# Mutations in a minibinder against a Microbacteriaceae ATPase domain protein

The target is a histidine kinase/HSP90-like ATPase domain-containing protein from Microbacteriaceae.

Target sequence: MSTSSFEVEATVESLDVVQDHFARWWDGLGIDDPALRFKLETALAEIAANIVEHTRRTDREAGRRYTVDLDATGQELTAVLTDNGRPADVDLGAVTMADVHEESGRGLALAIAALDRLEHRHEHGRNVWTLVCER

Starting binder sequence: MKDDEDDDDDDFFHLIIIYLFNYRKKFFDDDDDDDDFIAELIEDFDEGGDDYKEKEYIFTKVFRYFLKKRLKRV

Folding the sequences together gives this model.
């Protein structure tokens, strides 16, 4: 009931599609917590942008896509983004807020600040990003 | 309800301001009209107080603008 799943092309335009799906999913939850929405919405946009950026840098003409799975329980809101791109070379443990002055890594620092948990792994030919906010 | 939770939300919004301000510095050389518009939105965001619906509106206009501009440079 509290789930939404969709797939988009890894293009700049996908950021608007993701936002539209997120807004509909959020409204359907009936949660009156705008700060929580803002944190998850911001982090989701940053990770989607990172997927698009990585695709543009490595596989621009390959027609890469990514899937977004949104899920809400009584305790957590979760977004999982899965792409079919080359492995993202990221070390989340090394990201600091000083990185806000660098073009790369700046959005990851913001996403880490917004979320209760952010994970990345590459498995079975896919990058999988897991974003968690506690309710 | 705890004041500490409100303080945590304020800390995140201030981080958004720093993030947007740093993007403004790096990209304003290309478009002076955007400079004034962005500066006003950042001030509104910081001065918006407790109206989180207004803050989300500013997020949509400014944060997504910078994300798209960042991606187009790649």

All structures and outcomes described here are computed predictions, unverified by measurement.

Round 1. The starting binder receives F12R and I16V, both in helix 1. The variant comes out behind in the prediction, and the starting design is kept. Originally, binder F12 lies against target F38, K39, T42, L110, A113 and A114, while binder I16 also meets F38 and L110. The variant cannot be placed reliably on the target. Arginine probably suits this largely nonpolar patch poorly, although the shorter valine may contribute.

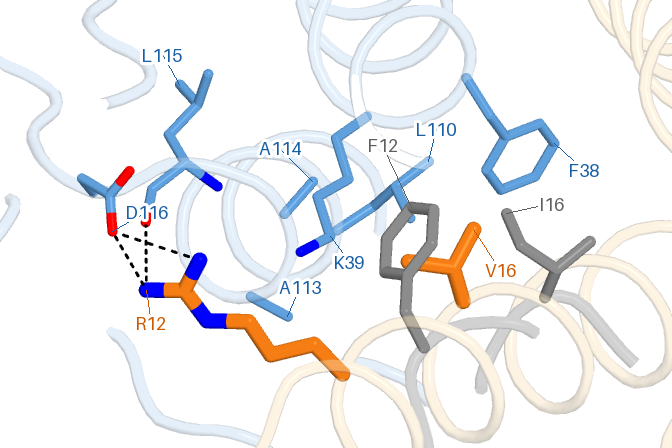
F12R and I16V, with old side chains in gray, new ones in orange and target residues, including F38, K39 and L110, in blue. Only one of the repeated predictions is pictured each time, with dashes for its possible hydrogen bonds; some don't hold up in repeat predictions, and the text doesn't count them.

Round 2. Y19N in helix 1 is paired with L71F in helix 3. Predicted binding is reduced, and neither mutation is kept. Binder Y19 hydrogen-bonds to target E46 and rests on R106 and L110, while binder L71 sits among target V12, L15, A49, V52 and E53. No dependable complex emerges for the variant. Asparagine may be too short to reach E46, or phenylalanine too bulky for the leucine's site.

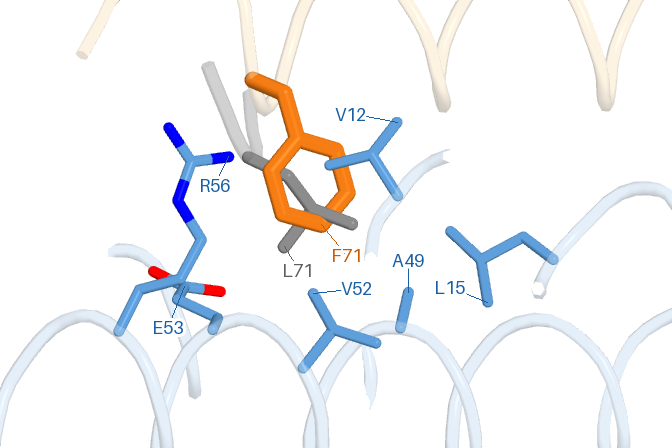
L71F among target V12, L15, A49, V52, E53 and R56.

Round 3. K55E and K68E reverse two charges on helix 3. Predicted affinity is lower, so the starting design stands. Binder K55 has no persistent partner, but binder K68 touches target V12 and forms a salt bridge with D16. The variant's position is uncertain. A likely cause is that glutamate at 68 turns attraction to D16 into repulsion, though the mutations are not tested separately.

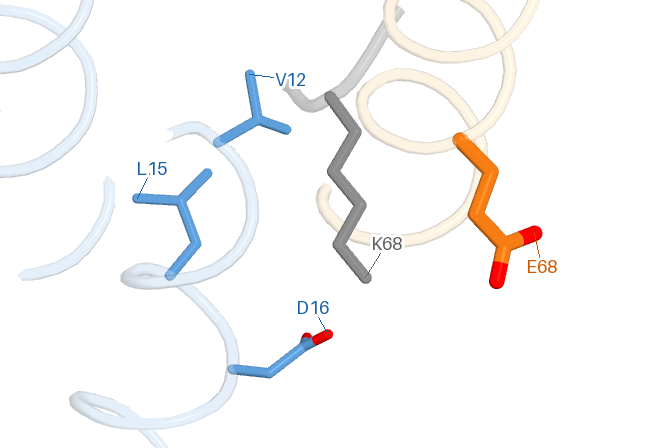
K68E overlaid on the earlier design's pose, near target V12, L15 and D16.

Round 4. Y19R is made alone in helix 1. The modelled interface deteriorates, and the mutation is set aside. Arginine could in principle replace the tyrosine's hydrogen bond to target E46 with a salt bridge, but this variant has no reliable bound arrangement. The contacts therefore leave the loss unexplained.

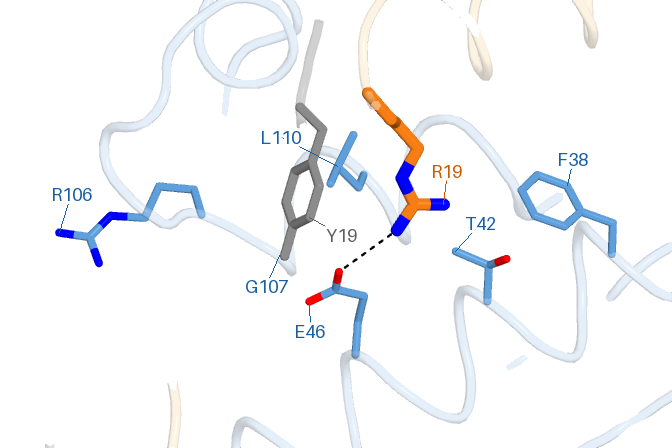
Y19R near target T42, E46, R106 and L110.

Round 5. F45M replaces an aromatic ring in helix 2 with a flexible side chain. Predicted binding is essentially unchanged, and the starting design remains the best design so far. Neither residue makes lasting contact with the target in this comparison, which is consistent with a neutral exchange.

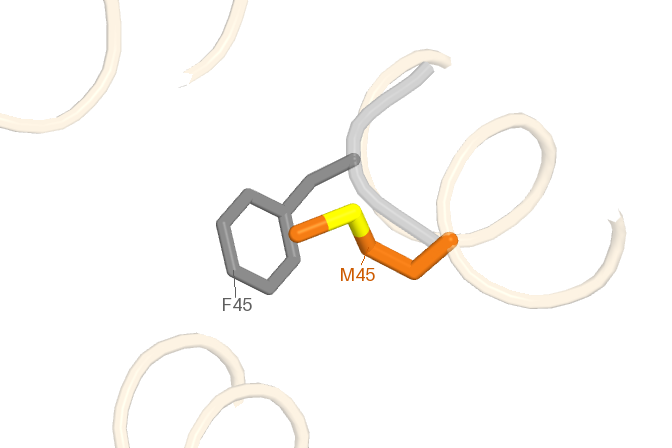
F45M, with the old binder overlaid on the new pose and no target residue close enough to draw.

Round 6. F63H is introduced in helix 3. It comes out ahead in the prediction and becomes the best design so far. Binder F63 lies against target T42, E46 and L110. Histidine keeps the T42 and E46 contacts, gives up L110 and adds a hydrogen bond to E46, while binder D9 loses touch with target A35. A side chain smaller than phenylalanine may fit better beside the charged E46, and this round does not separate size from hydrogen bonding.

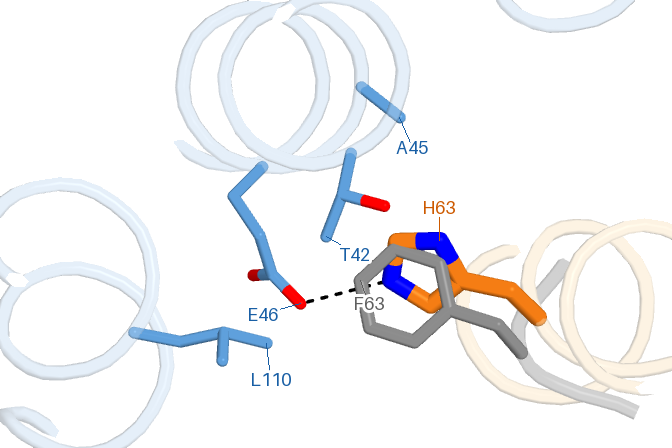
F63H beside target T42, A45, E46 and L110.

Round 7. D9G in helix 1 is combined with E56W in helix 3. Predicted affinity stays about level, and neither is adopted. Glycine removes the salt bridge to target K39. Tryptophan keeps the contact with target F38, while losing both a salt bridge to R37 and a like-charge approach to E41. Elsewhere, binder K53 gains a salt bridge to target D32. These gains and losses may cancel.

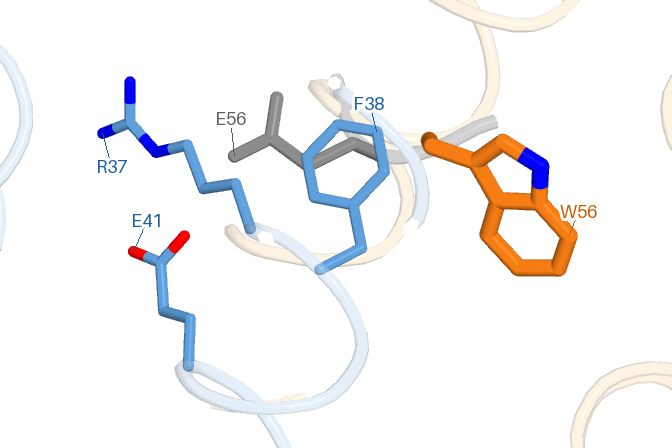
E56W beside target R37, F38 and E41.

Round 8. F12D places an acidic residue in helix 1. Predicted binding is reduced, and phenylalanine is retained. Binder F12 spans target F38, K39, T42, L110 and A114, whereas aspartate reaches only K39, with which it forms a salt bridge. Binder L15 and I18 also lose their respective contacts with target M97 and V100. The new charge pair apparently cannot replace broad nonpolar coverage.

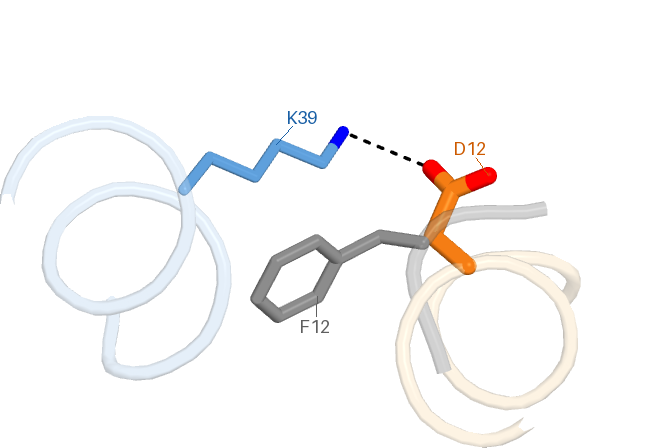
F12D beside target K39, with the old binder overlaid on the new pose.

Round 9. Y52Q and F59D replace two aromatic residues in helix 3. The pair falls behind in the prediction and is dropped. Binder Y52 rests on target P34 and A35, but glutamine only grazes A35. Aspartate at binder position 59 still meets target F38, presenting a charge where there was a ring, and binder E56 loses its salt bridge to target R37. Poorer nonpolar packing is a plausible cause, from either mutation or both.

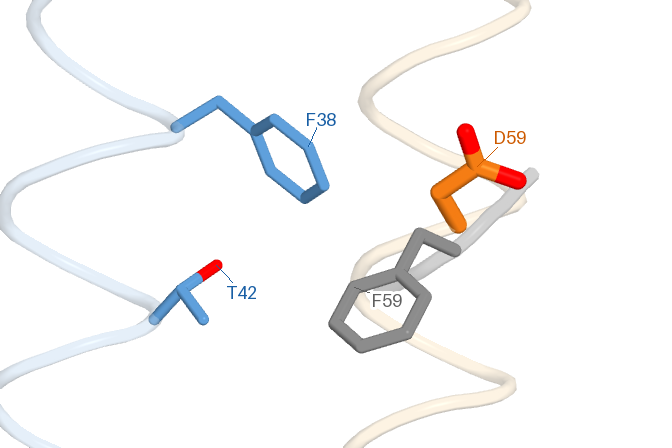
F59D near target F38 and T42.

Round 10. F27E in helix 1 accompanies L67Y in helix 3. Predicted affinity is much lower, and both are discarded. Binder F27 only skims target E103, whereas binder L67 nestles against target L15, A45 and A49. The variant finds no convincing position. Tyrosine may overfill the space over those alanines, although repulsion between the new glutamate and target E103 is also possible.

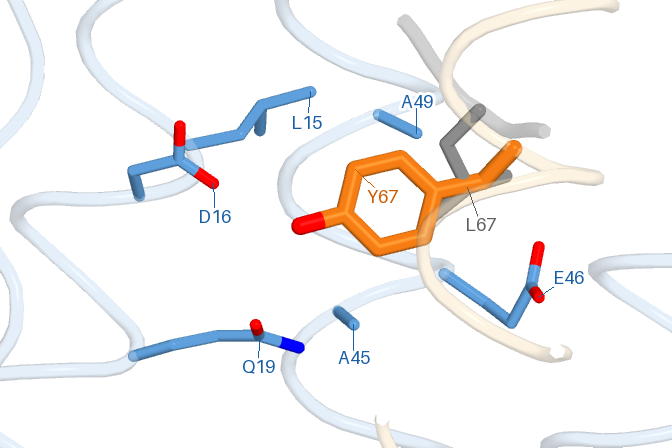
L67Y near target L15, A45, E46 and A49.

Round 11. Y19R in helix 1 is combined with E56S in helix 3. The modelled interface improves, and both join F63H in the best design so far. Binder R19 replaces the hydrogen bond to target E46 with a salt bridge and still touches L110, while binder R70 loses its own bridge to E46. Binder S56 stays on target F38, giving up the bridge to R37 but removing a negative charge near E41, which binder T60 now contacts. Because Y19R alone comes out behind in round 4, its effect appears to depend on E56S, H63 or both, and neither new mutation can take sole credit.

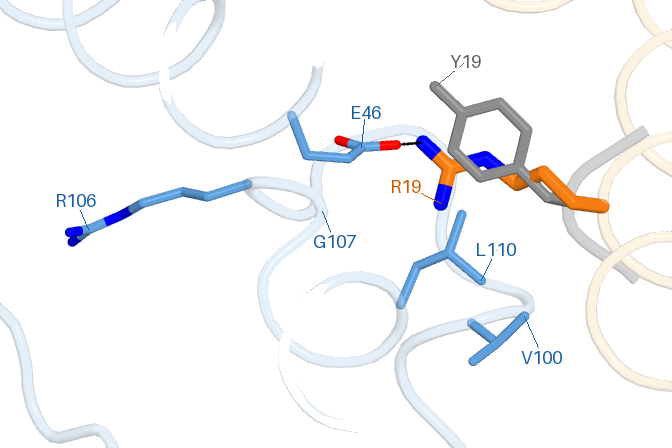
Y19R near target E46, V100, R106 and L110.

Round 12. R70P is made near the end of helix 3. Predicted binding is sharply reduced, so arginine stays. Binder R70 forms a salt bridge with target E53, and the proline variant cannot be positioned with confidence. Proline removes the charge and lacks the backbone hydrogen that a helix needs, so it probably also disturbs the neighboring binder residues L67 and L71.

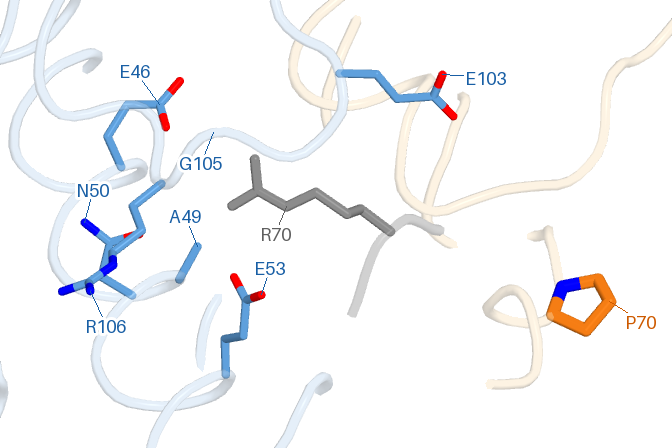
R70P overlaid on the earlier design's pose, near target E46, A49, N50 and E53.

Round 13. H63L revisits helix 3. The prediction shows little change, and histidine is kept. Leucine touches target E46 but loses the hydrogen bond and the T42 contact, while binder L15 and I18 gain contacts with target V100. The hydrogen bond thus seems dispensable, and histidine and leucine may share the advantage of being smaller than phenylalanine.

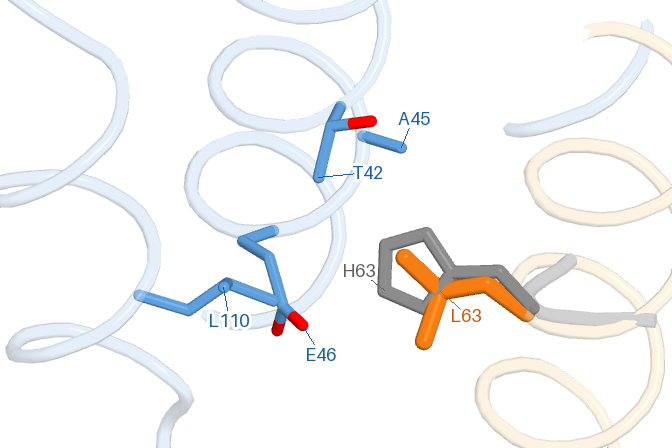
H63L beside target T42, A45, E46 and L110.

Round 14. D10R and F12L are made together in helix 1. Predicted affinity is lower, and neither is carried forward. Binder position 10 has no stable target contact before or after. At binder position 12, leucine retains only target K39, losing F38, T42, L110, A113 and A114. This suggests that the ring's size and shape matter beyond its hydrophobicity, though D10R may play a part.

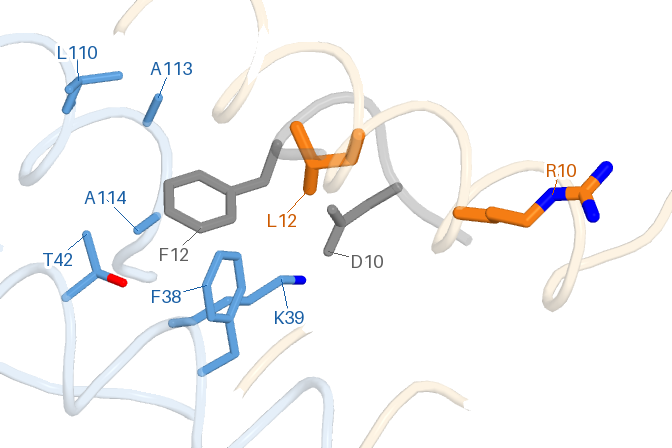
F12L and D10R, with target F38, K39, T42, L110, A113 and A114.

Round 15. I16A shortens a side chain in helix 1. Predicted binding is about the same, and isoleucine remains. Alanine keeps the contact with target F38 but no longer reaches L110, while binder N22 gains a hydrogen bond to the backbone of target V100. Bulk here seems nonessential, or the new bond compensates.

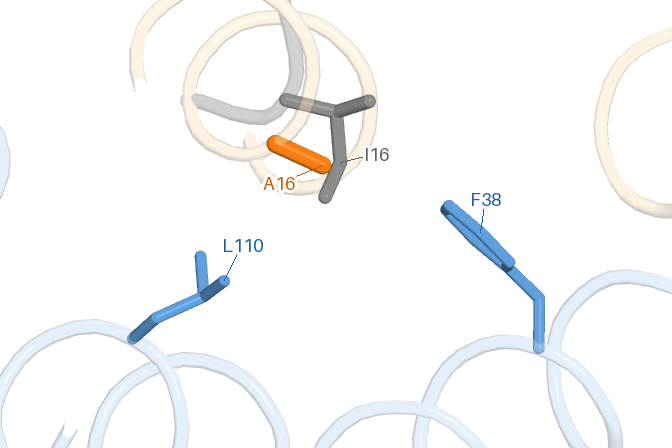
I16A beside target F38 and L110.

Round 16. The binder receives L15F in helix 1 and L67D in helix 3. The modelled interface deteriorates severely, and both are rejected. Binder L15 only brushes target L110 and A113, while binder L67 covers target L15, A45 and A49. No trustworthy complex is obtained for the variant. Burying aspartate on that nonpolar surface is the likelier problem, in keeping with round 10, but neither round isolates position 67.

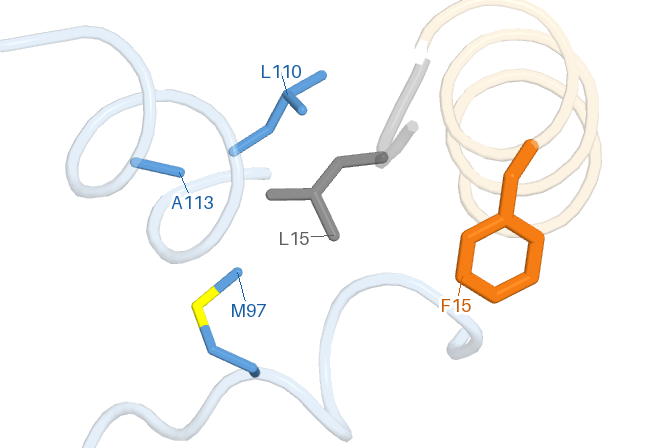
Binder L15F overlaid on the earlier design's pose, near target M97, L110 and A113.

Round 17. L15K is made alone in the binder's helix 1. It comes out behind in the prediction and is not retained. The leucine's light contacts with target L110 and A113 disappear, lysine finds no steady partner, and binder F12 loses its contact with L110. The leucine may therefore help support the packing of F12.

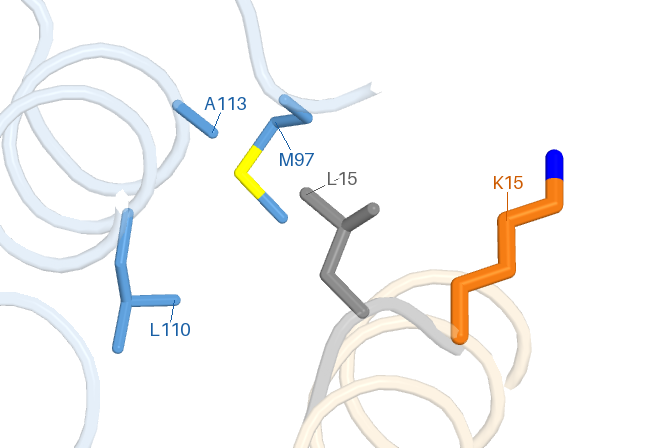
Binder L15K near target M97, L110 and A113.

Round 18. L71I moves a side-chain branch near the end of helix 3. Predicted affinity is higher, making this the best design so far. Isoleucine preserves the contacts with target V12, L15, A49, V52 and E53 and the backbone hydrogen bond to R56, and it now also packs against R56. Binder R70 regains its salt bridge to target E46, and binder L15 reaches target V100. The altered shape may seat this end of the helix more snugly.

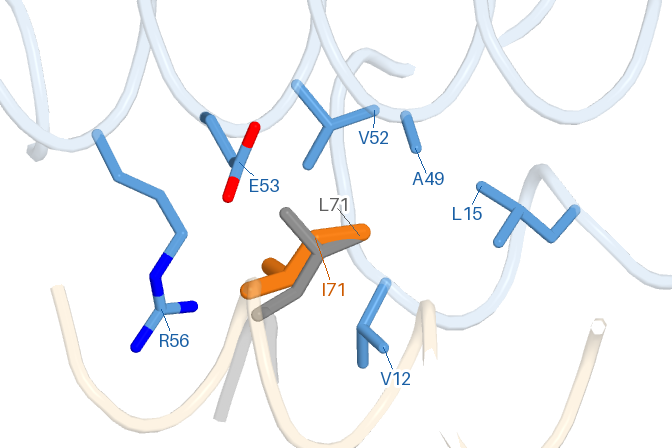
L71I among target V12, L15, A49, V52, E53 and R56.

Round 19. K53E reverses a charge in the binder's helix 3. Predicted binding is effectively unchanged, and lysine is kept. Lysine scarcely reaches target P34, whereas glutamate rests against it, apparently to little effect.

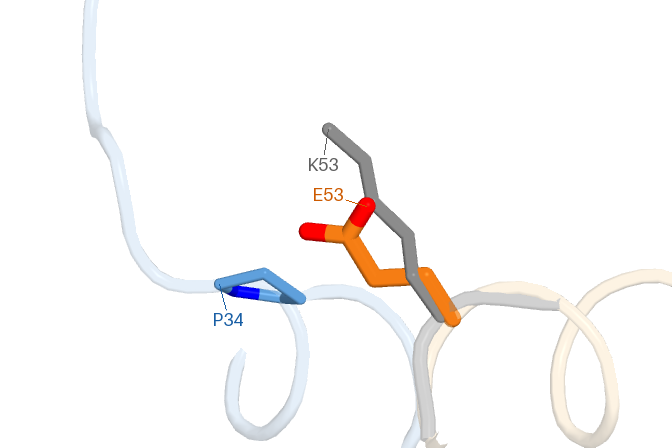
Binder K53E beside target P34.

The best design overall carries Y19R, E56S, F63H and L71I. It comes out far ahead of the starting design in the prediction, and its interface is modelled with confidence.

Final binder sequence: MKDDEDDDDDDFFHLIIIRLFNYRKKFFDDDDDDDDFIAELIEDFDEGGDDYKEKSYIFTKVHRYFLKKRIKRV

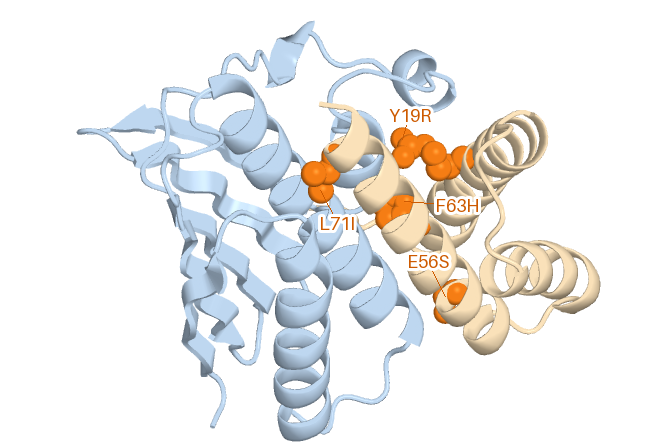
The final complex, with the target in pale blue, the binder in pale orange and side chains that differ from the start as orange spheres.

The predictions favor a binder that covers two largely nonpolar regions of this target. Around target F38, L110, A113 and A114, they favor phenylalanine at binder position 12, with a nonpolar neighbor at 15 and probably aromatic residues at 52 and 59 against F38. Around target V12, L15, A45 and A49, they favor aliphatic side chains, with leucine at binder position 67 and isoleucine at 71.

The target's acidic residues are best matched, in these models, by positive or neutral partners. Binder R19 and R70 pair with target E46, R70 also pairs with target E53, and binder R64 and K68 pair with target D16. Arginine at 19 is favored only alongside binder H63 and the small, neutral S56, while position 63 accepts histidine or leucine about equally.

The predictions disfavor aspartate at binder position 12, lysine at 15 and proline at 70. Paired mutations also caution, less conclusively, against arginine or leucine at 12, larger rings at 67 and 71, and acidic side chains at 59, 67 and 68.